The target was a bacterial protein of the RidA family. Its site combined a loop region, where acidic side chains lay among valines and a lysine, with an adjoining helical surface rich in charged and polar residues.

Target sequence: MEKKILATEAAPRAIGPYSQGVVASGRLIFTAGQIAIDPEVGEVVKGDIRAQTRQVLENLRTILKSIGADLGNVVKTTVFLADMNDFAAMNEVYAEYFAAQCPARSTVEVSRLPKDVKVEIECIAVID

The starting design was a helical minibinder of 72 residues: GVSLGEVMAAMELFKQALAQGDAKEAYKYAGEIFDMLEQMDDEEEAARIRAEVNRLLNEFYKQKFERRRQNQ

Backbone model:
């Protein structure tokens, strides 16, 4: 498999824990969008955007580990926020999980998320 | 309204559940506290308590996942 980070001065620079683009090859993994359900209790975690982002990213890690992958295999993420004012706090936790060779990322605000959660994230990963 | 005494009693049960690692009970009490805080007359005190509950929850989740990674 291949994961190659794109970086060019001819486009806006990455200013966070994301890459301008990623070239990837291998077997593709597409996750369902994850919301902050704690699988041990079957309920949305209590707390703020930081608690929810952490649970979401751990859920994504668990899914990837079930096939022998990890977050390092992720090449693209899409972040859905209920409130764009939560971006900075979400981003702080996100950076704990994606520190180097970061996926490409889109972040958008949506009107509403399942179970009225604050954040949902899906990812695309590659293995081999 | 909901009194500060009622909120603080729930806070003690919440902290006990966190100390025991009982996520289900911790979620139950956090939810009850958040509902009580919406009914408190003192909005400033309610905001301080809400921030403390969130701080405790964030520390709890961070430690939970750190332990989980060490066990893998």
């Amino acid at each position: 498999m291949e994961k190659k980070i794109l970086a060019t001065e001819a486009a806006p620079r990455a200013i966070g824990p994301y890459s301008q683009g990623v070239v990837a090859s291998g077997r593709l993994i597409f996750t369902a969008g994850q919301i902050a359900i704690d699988p041990e209790v079957g309920e949305v975690v209590k707390g703020d955007i930081r608690a929810q982002t952490r649970q979401v990213l751990e859920n994504l890690r668990t899914i990837l580990k079930s096939i022998g992958a990890d977050l390092g295999n992720v090449v693209k993420t899409t972040v859905f926020l209920a409130d764009m004012n939560d971006f900075a706090a979400m981003n702080e936790v996100y950076a704990e999980y994606f520190a180097a060779q970061c996926p490409a990322r889109s972040t958008v605000e949506v009107s509403r998320l399942p179970k009225d959660v604050k954040v949902e994230i899906e990812c695309i990963a590659v293995i081999d | 309204g909901v009194s500060l005494g009622e909120v603080m009693a729930a806070m003690e049960l919440f902290k006990q559940a966190l100390a025991q690692g009982d996520a289900k009970e911790a979620y139950k009490y956090a939810g009850e506290i958040f509902d009580m805080l919406e009914q408190m007359d003192d909005e400033e005190e309610a905001a301080r308590i809400r921030a403390e509950v969130n701080r405790l929850l964030n520390e709890f989740y961070k430690q939970k996942f750190e332990r989980r990674r060490q066990n893998q």

The binder's second and third helices faced the target's loop residues from D38 to D48 and the helix that followed. All structures and outcomes here were computed predictions, and none was measured at the bench. Each mutant was made from, and compared with, the best design up to that point, called the parent.

## Mutant 1: Y61->S + K64->E

In the Y61->S + K64->E mutant, predicted recognition of the target was far poorer than in the parent. On binder helix 3, Y61 had rested against target V45 and A51 and hydrogen-bonded to the backbone of target K46, while K64 had formed salt bridges with target D38 and E40. The mutant could not be placed reliably. Serine probably left a gap, and glutamate would have faced like charges.

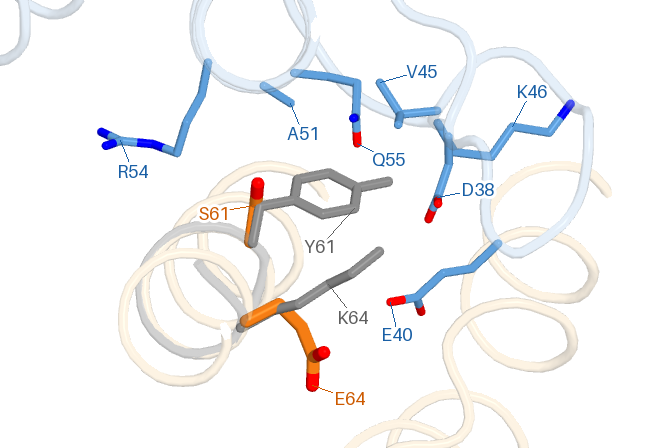
Y61->S + K64->E is laid onto the parent's pose, with old side chains gray, new ones orange and target residues, including D38, E40, V45 and K46, blue. These views use one predicted model apiece and draw its polar contacts as dashes; some don't hold up in repeat predictions, and the text doesn't count them.

## Mutant 2: K62->P + F65->I

If K62->P + F65->I went ahead, the parent was expected to remain much the better binder. Both helix 3 residues had touched target R54, and F65 had also reached target Q55 and E58. No dependable pose emerged. Proline lacks the backbone hydrogen that helices use for bonding and may have distorted this one, though its effect was not isolated.

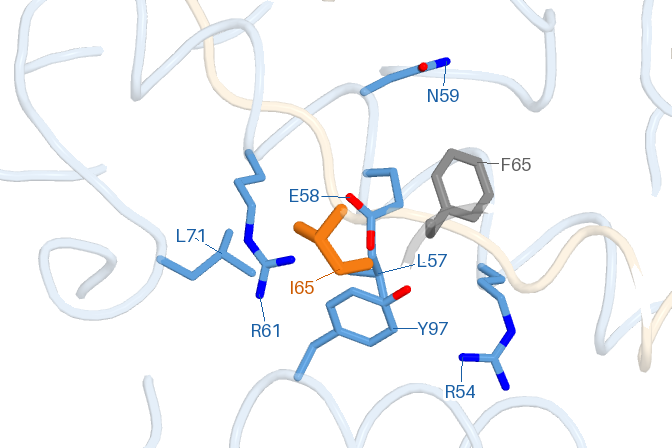
F65->I is overlaid on the parent's pose near target R54, E58 and R61.

## Mutant 3: K24->E + L57->W

For K24->E + L57->W, the computed result was a large loss of binding relative to the parent. Binder K24, on helix 2, had lain against target V41, and L57, on helix 3, against target K46. The mutant's position was uncertain. Glutamate may have been repelled by the loop's acidic residues, or tryptophan may have been too bulky for the leucine's place.

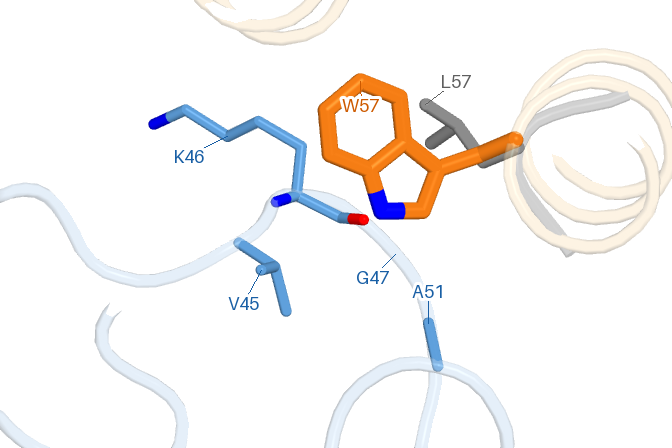
L57->W is superimposed on the parent's pose beside target V45, K46, G47 and A51.

## Mutant 4: Y27->V + K64->N

Predicted binding strength for Y27->V + K64->N was far lower than for the parent. From helix 2, binder Y27 had hydrogen-bonded to target D38 and covered target V41, V45 and K46, while K64 had paired with target D38 and E40. No convincing complex was found. The shorter replacements, lacking the ring and the positive charge, plausibly let go of the loop.

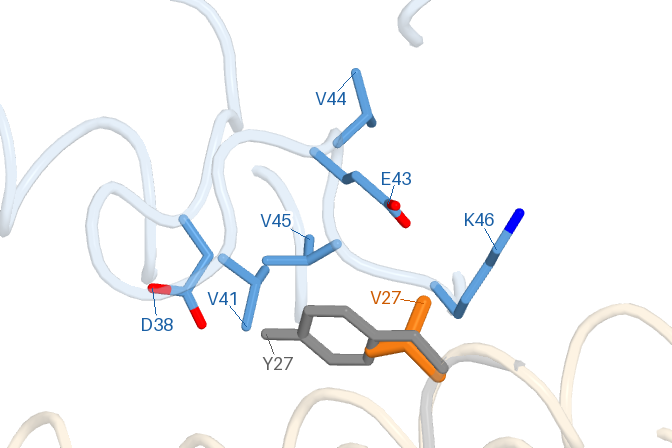
Y27->V is laid onto the parent's pose among target D38, V41, V45 and K46.

## Mutant 5: N58->K + R69->H

In the N58->K + R69->H mutant, modelled recognition was much poorer than in the parent. On helix 3, binder N58 had hydrogen-bonded to target D48 and the backbone of target A51, and R69 had formed a salt bridge with target E58. The mutant had no trustworthy pose. Lysine probably could not copy the compact amide's bonding, and histidine, short and mostly neutral, would have been a poor partner for glutamate.

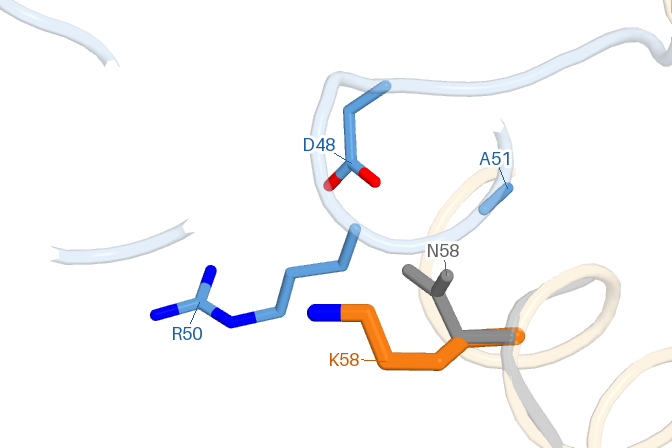
N58->K is overlaid on the parent's pose near target D48, R50 and A51.

## Mutant 6: I33->V + K64->R

With I33->V + K64->R in place, the mutant was predicted to outperform the parent as a binder. Position 33, on helix 2, had no lasting target contact before or after. Binder R64 kept the lysine's salt bridges to target D38 and E40, and its broad guanidinium group may have spanned those carboxylates better. Neither substitution was tested alone, and both were carried forward.

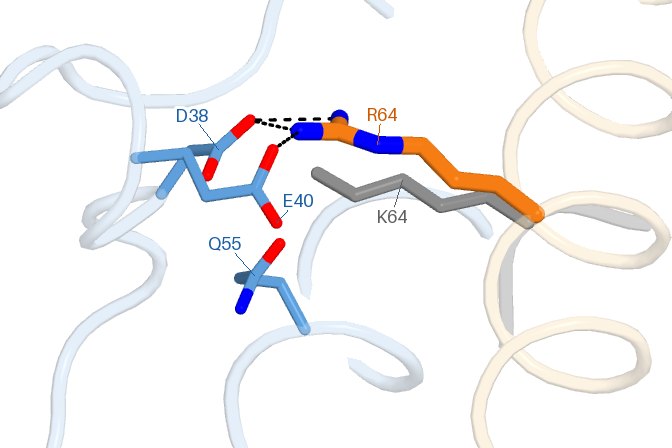
K64->R is shown with target D38, E40 and Q55.

## Mutant 7: R64->K + F65->H

When binding was computed for R64->K + F65->H, the result was a large loss against the parent. The restored lysine still paired with target D38 and E40. Histidine kept the phenylalanine's contacts with target R54 and E58 but not Q55, and binder K24 lost its packing against target V41. Giving up arginine, adding a more polar ring, or both may have mattered, but these modest contact changes hardly explained so large a drop.

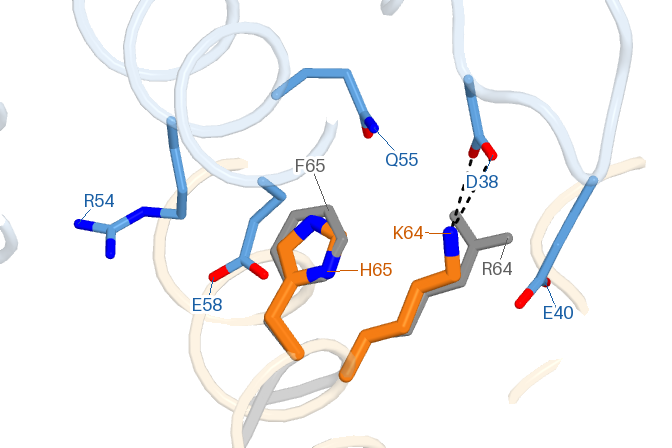
R64->K + F65->H is shown with target D38, E40, R54, Q55 and E58.

## Mutant 8: A51->E + F65->I

Modelled binding strength for A51->E + F65->I fell far below the parent's. Binder position 51, on helix 3, made no persistent target contact with either side chain. Isoleucine touched target R54 and E58 but missed Q55; elsewhere, binder R68 met target P39 and binder K24 left target V41. The contacts did not settle the cause, which could have included an indirect effect of the new glutamate.

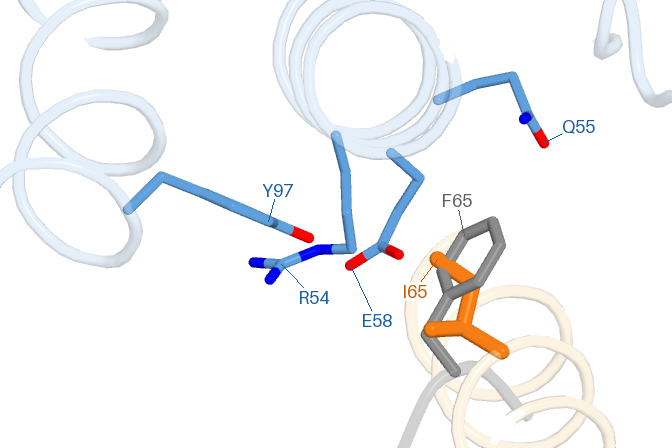
F65->I appears beside target R54, Q55, E58 and Y97.

## Mutant 9: F14->L + E43->K

In the F14->L + E43->K mutant, predicted recognition improved over the parent. Neither binder position, 14 on helix 1 or 43 on helix 3, touched the target consistently before or after, so contacts offered no explanation. A change in the binder's internal packing or overall charge was one possibility. Both substitutions entered the new parent.

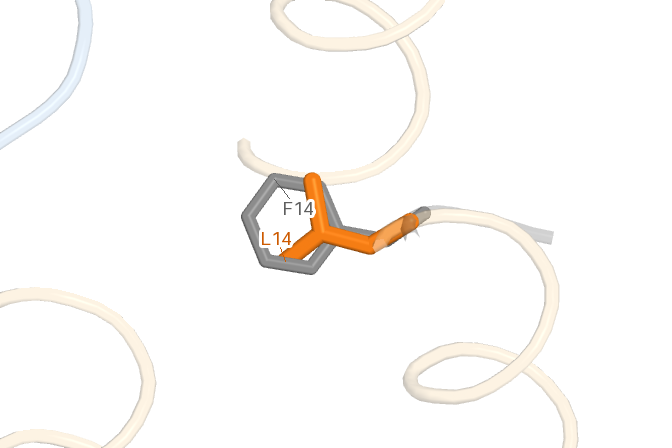
F14->L is shown with no target residue near enough to draw.

## Mutant 10: R55->E + R64->Y + F65->I

Had R55->E + R64->Y + F65->I been adopted, the parent would have been by far the better predicted binder. On helix 3, E55 gained a salt bridge to target R50, while I65 lacked the phenylalanine's contact with target Q55. Tyrosine hydrogen-bonded to target D38 but gave up the salt bridges to D38 and E40.

Binder R68 now engaged those acidic residues, F34 left target G47, and N58 traded its hydrogen bonds for packing against target R50. Losing the charge at position 64 was a plausible cause, though not an isolated one.

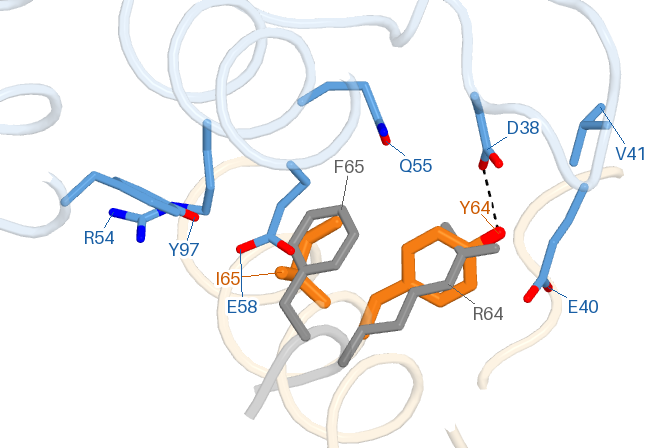
R64->Y + F65->I is shown with target D38, E40, R54, Q55 and E58.

## Mutant 11: N58->V + Y61->R

For N58->V + Y61->R, the binding prediction was a heavy loss relative to the parent. Binder N58 had hydrogen-bonded to target D48 and A51, and Y61 had lain across target V45, K46 and A51, bonding to the K46 backbone. No reliable arrangement was found. Valine's side chain cannot hydrogen-bond, and arginine probably suited the largely nonpolar patch beside a lysine poorly.

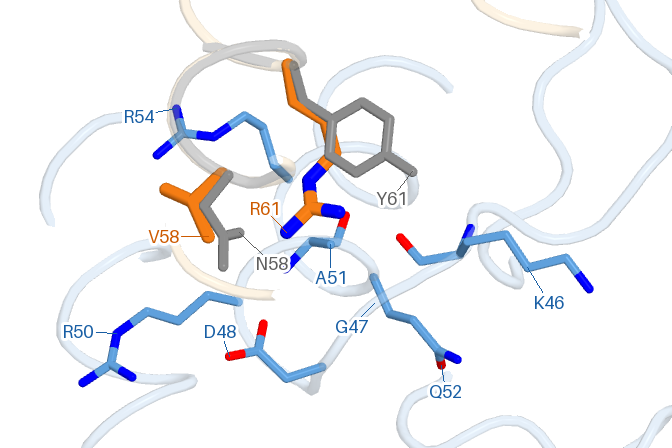
N58->V + Y61->R is laid onto the parent's pose near target K46, D48, R50 and A51.

## Mutant 12: N54->G + R69->L

Expected binding strength for N54->G + R69->L was much lower than for the parent. On helix 3, binder N54 had hydrogen-bonded to the backbone of target D48, and R69 had paired with target E58 while lying near the like charge of target R61. The mutant's placement was unresolved. Leucine would have removed that repulsion but also the salt bridge, and glycine may have loosened the helix besides forfeiting a hydrogen bond.

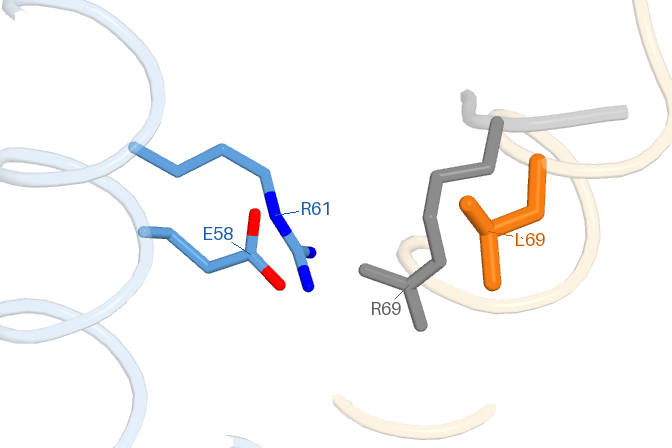
R69->L is overlaid on the parent's pose beside target E58 and R61.

## Mutant 13: R55->E + F60->Y + K62->I

In the R55->E + F60->Y + K62->I mutant, computed recognition was better than in the parent. All three sat on helix 3. Where R55 had made no stable contact, E55 formed a salt bridge with target R50. Isoleucine, like the lysine before it, leaned on target R54, and position 60 remained without a regular target partner. Binder N58 shifted its packing from target A51 to R50, and R68 touched target E40.

Removing positive charges opposite target arginines probably helped. The same salt bridge had appeared in mutant 10, however, so it did not guarantee a gain. All three substitutions were kept.

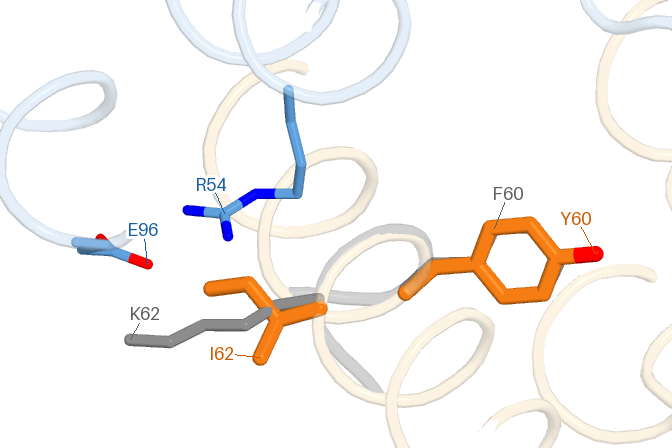
F60->Y + K62->I is shown with target R54 and E96.

## Mutant 14: K24->Y + R64->G

If K24->Y + R64->G went ahead, the parent was predicted to stay the far stronger binder. Binder K24 had only grazed target V41, whereas R64 had held salt bridges with target D38 and E40. The mutant could not be positioned with confidence. Glycine was the likelier culprit, since it removed the charge and tends to destabilize helices, but neither substitution was tested alone.

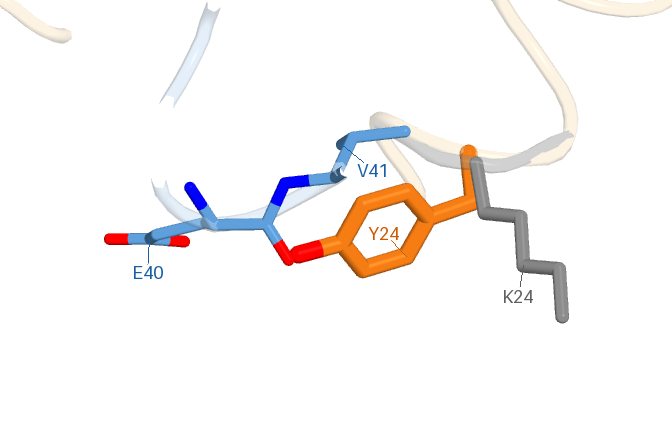
K24->Y is superimposed on the parent's pose near target E40 and V41.

## Mutant 15: N54->H + N58->I

Binding was modelled for N54->H + N58->I, and the result was a large loss relative to the parent. Binder N54 had sat against target D48, and N58 against target R50. No clear binding mode remained. A larger ring and a branched hydrocarbon probably fitted this polar spot less well than the small amides had.

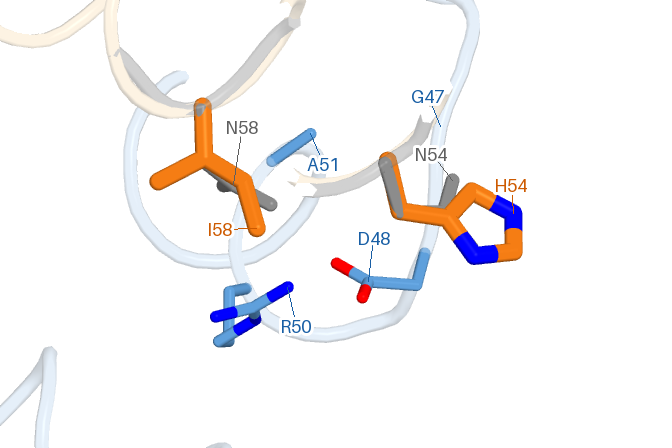
N54->H + N58->I is laid onto the parent's pose beside target G47, D48, R50 and A51.

## Mutant 16: Y27->V + R68->T + R69->H

Predicted binding strength for Y27->V + R68->T + R69->H was far below that of the parent. Binder Y27 had spread over the target loop and bonded to its D38, while R68 and R69 had formed salt bridges with target E40 and E58, respectively. No credible pose was obtained, perhaps because shorter side chains weakened the hold of both helices at once. Y27->V and R69->H had each featured in an earlier loss, but never alone.

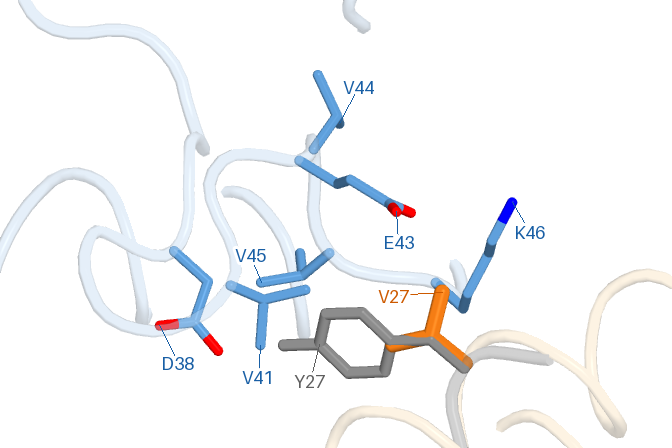
Y27->V is overlaid on the parent's pose among target D38, V41, V45 and K46.

## Mutant 17: A26->V + F65->I

In the A26->V + F65->I mutant, predicted recognition improved over the parent. Position 26, on helix 2, had no sustained target contact in either form, and I65 retained target R54 and E58 while losing Q55. Along helix 2, binder A23 gained contact with target E40 and F34 with target K46. Binder Y27 left target D38 and V45, giving up its hydrogen bond, and met target E43.

Valine may have adjusted how helix 2 sat against the loop. F65->I had accompanied three large losses, so those probably reflected its companions or its context. Both substitutions were retained.

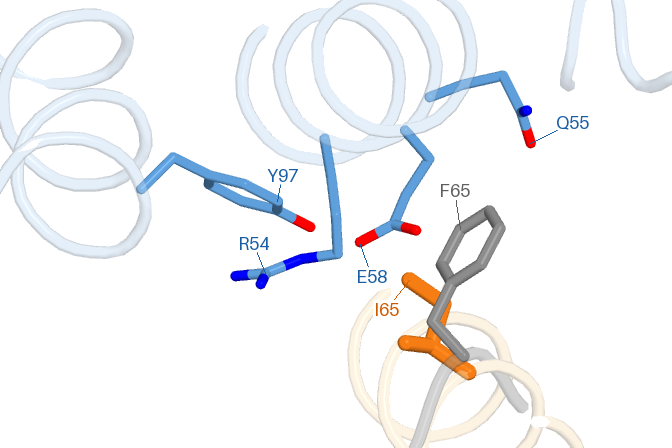
F65->I is shown with target R54, Q55, E58 and Y97.

## The resulting design

Mutant 17 was the best design overall, predicted to bind far better than the start. It carried F14->L + A26->V + I33->V + E43->K + R55->E + F60->Y + K62->I + K64->R + F65->I.

Final sequence: GVSLGEVMAAMELLKQALAQGDAKEVYKYAGEVFDMLEQMDDKEEAARIRAEVNELLNEYYIQRIERRRQNQ

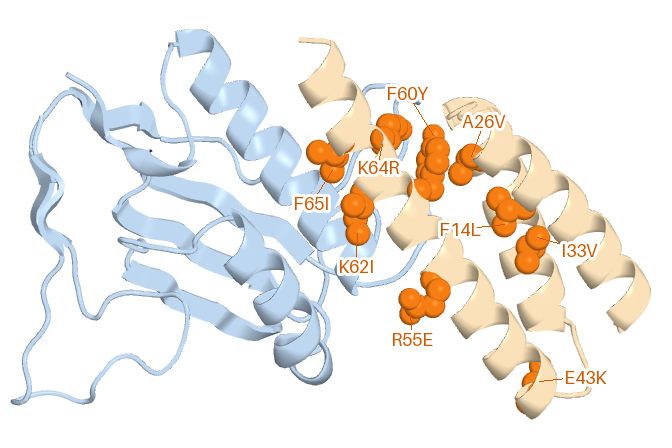
The whole final complex is shown with the target pale blue, the binder pale orange and side chains that differ from the start as orange spheres.

## What the predictions favored

The final interface was predicted with confidence, though every substitution had been tested in company, leaving individual preferences as inferences. Against the target loop, the predictions favored tyrosines at binder positions 27 and 61, supported by nonpolar A30, F34 and L57 around target K46. Small amides at 54 and 58 supplied hydrogen bonds around target D48.

Elsewhere they favored complementary charge: arginines at binder 64 and 68 for the acidic patch of target D38 and E40, arginine at 69 for target E58, and glutamate at 55 for target R50. Hydrophobic side chains at 62 and 65 suited packing along target R54.

The changes to avoid were those found in the large predicted losses: replacing the interface tyrosines or asparagines, removing the positive charge at 64 or 69, and putting proline or glycine into helix 3.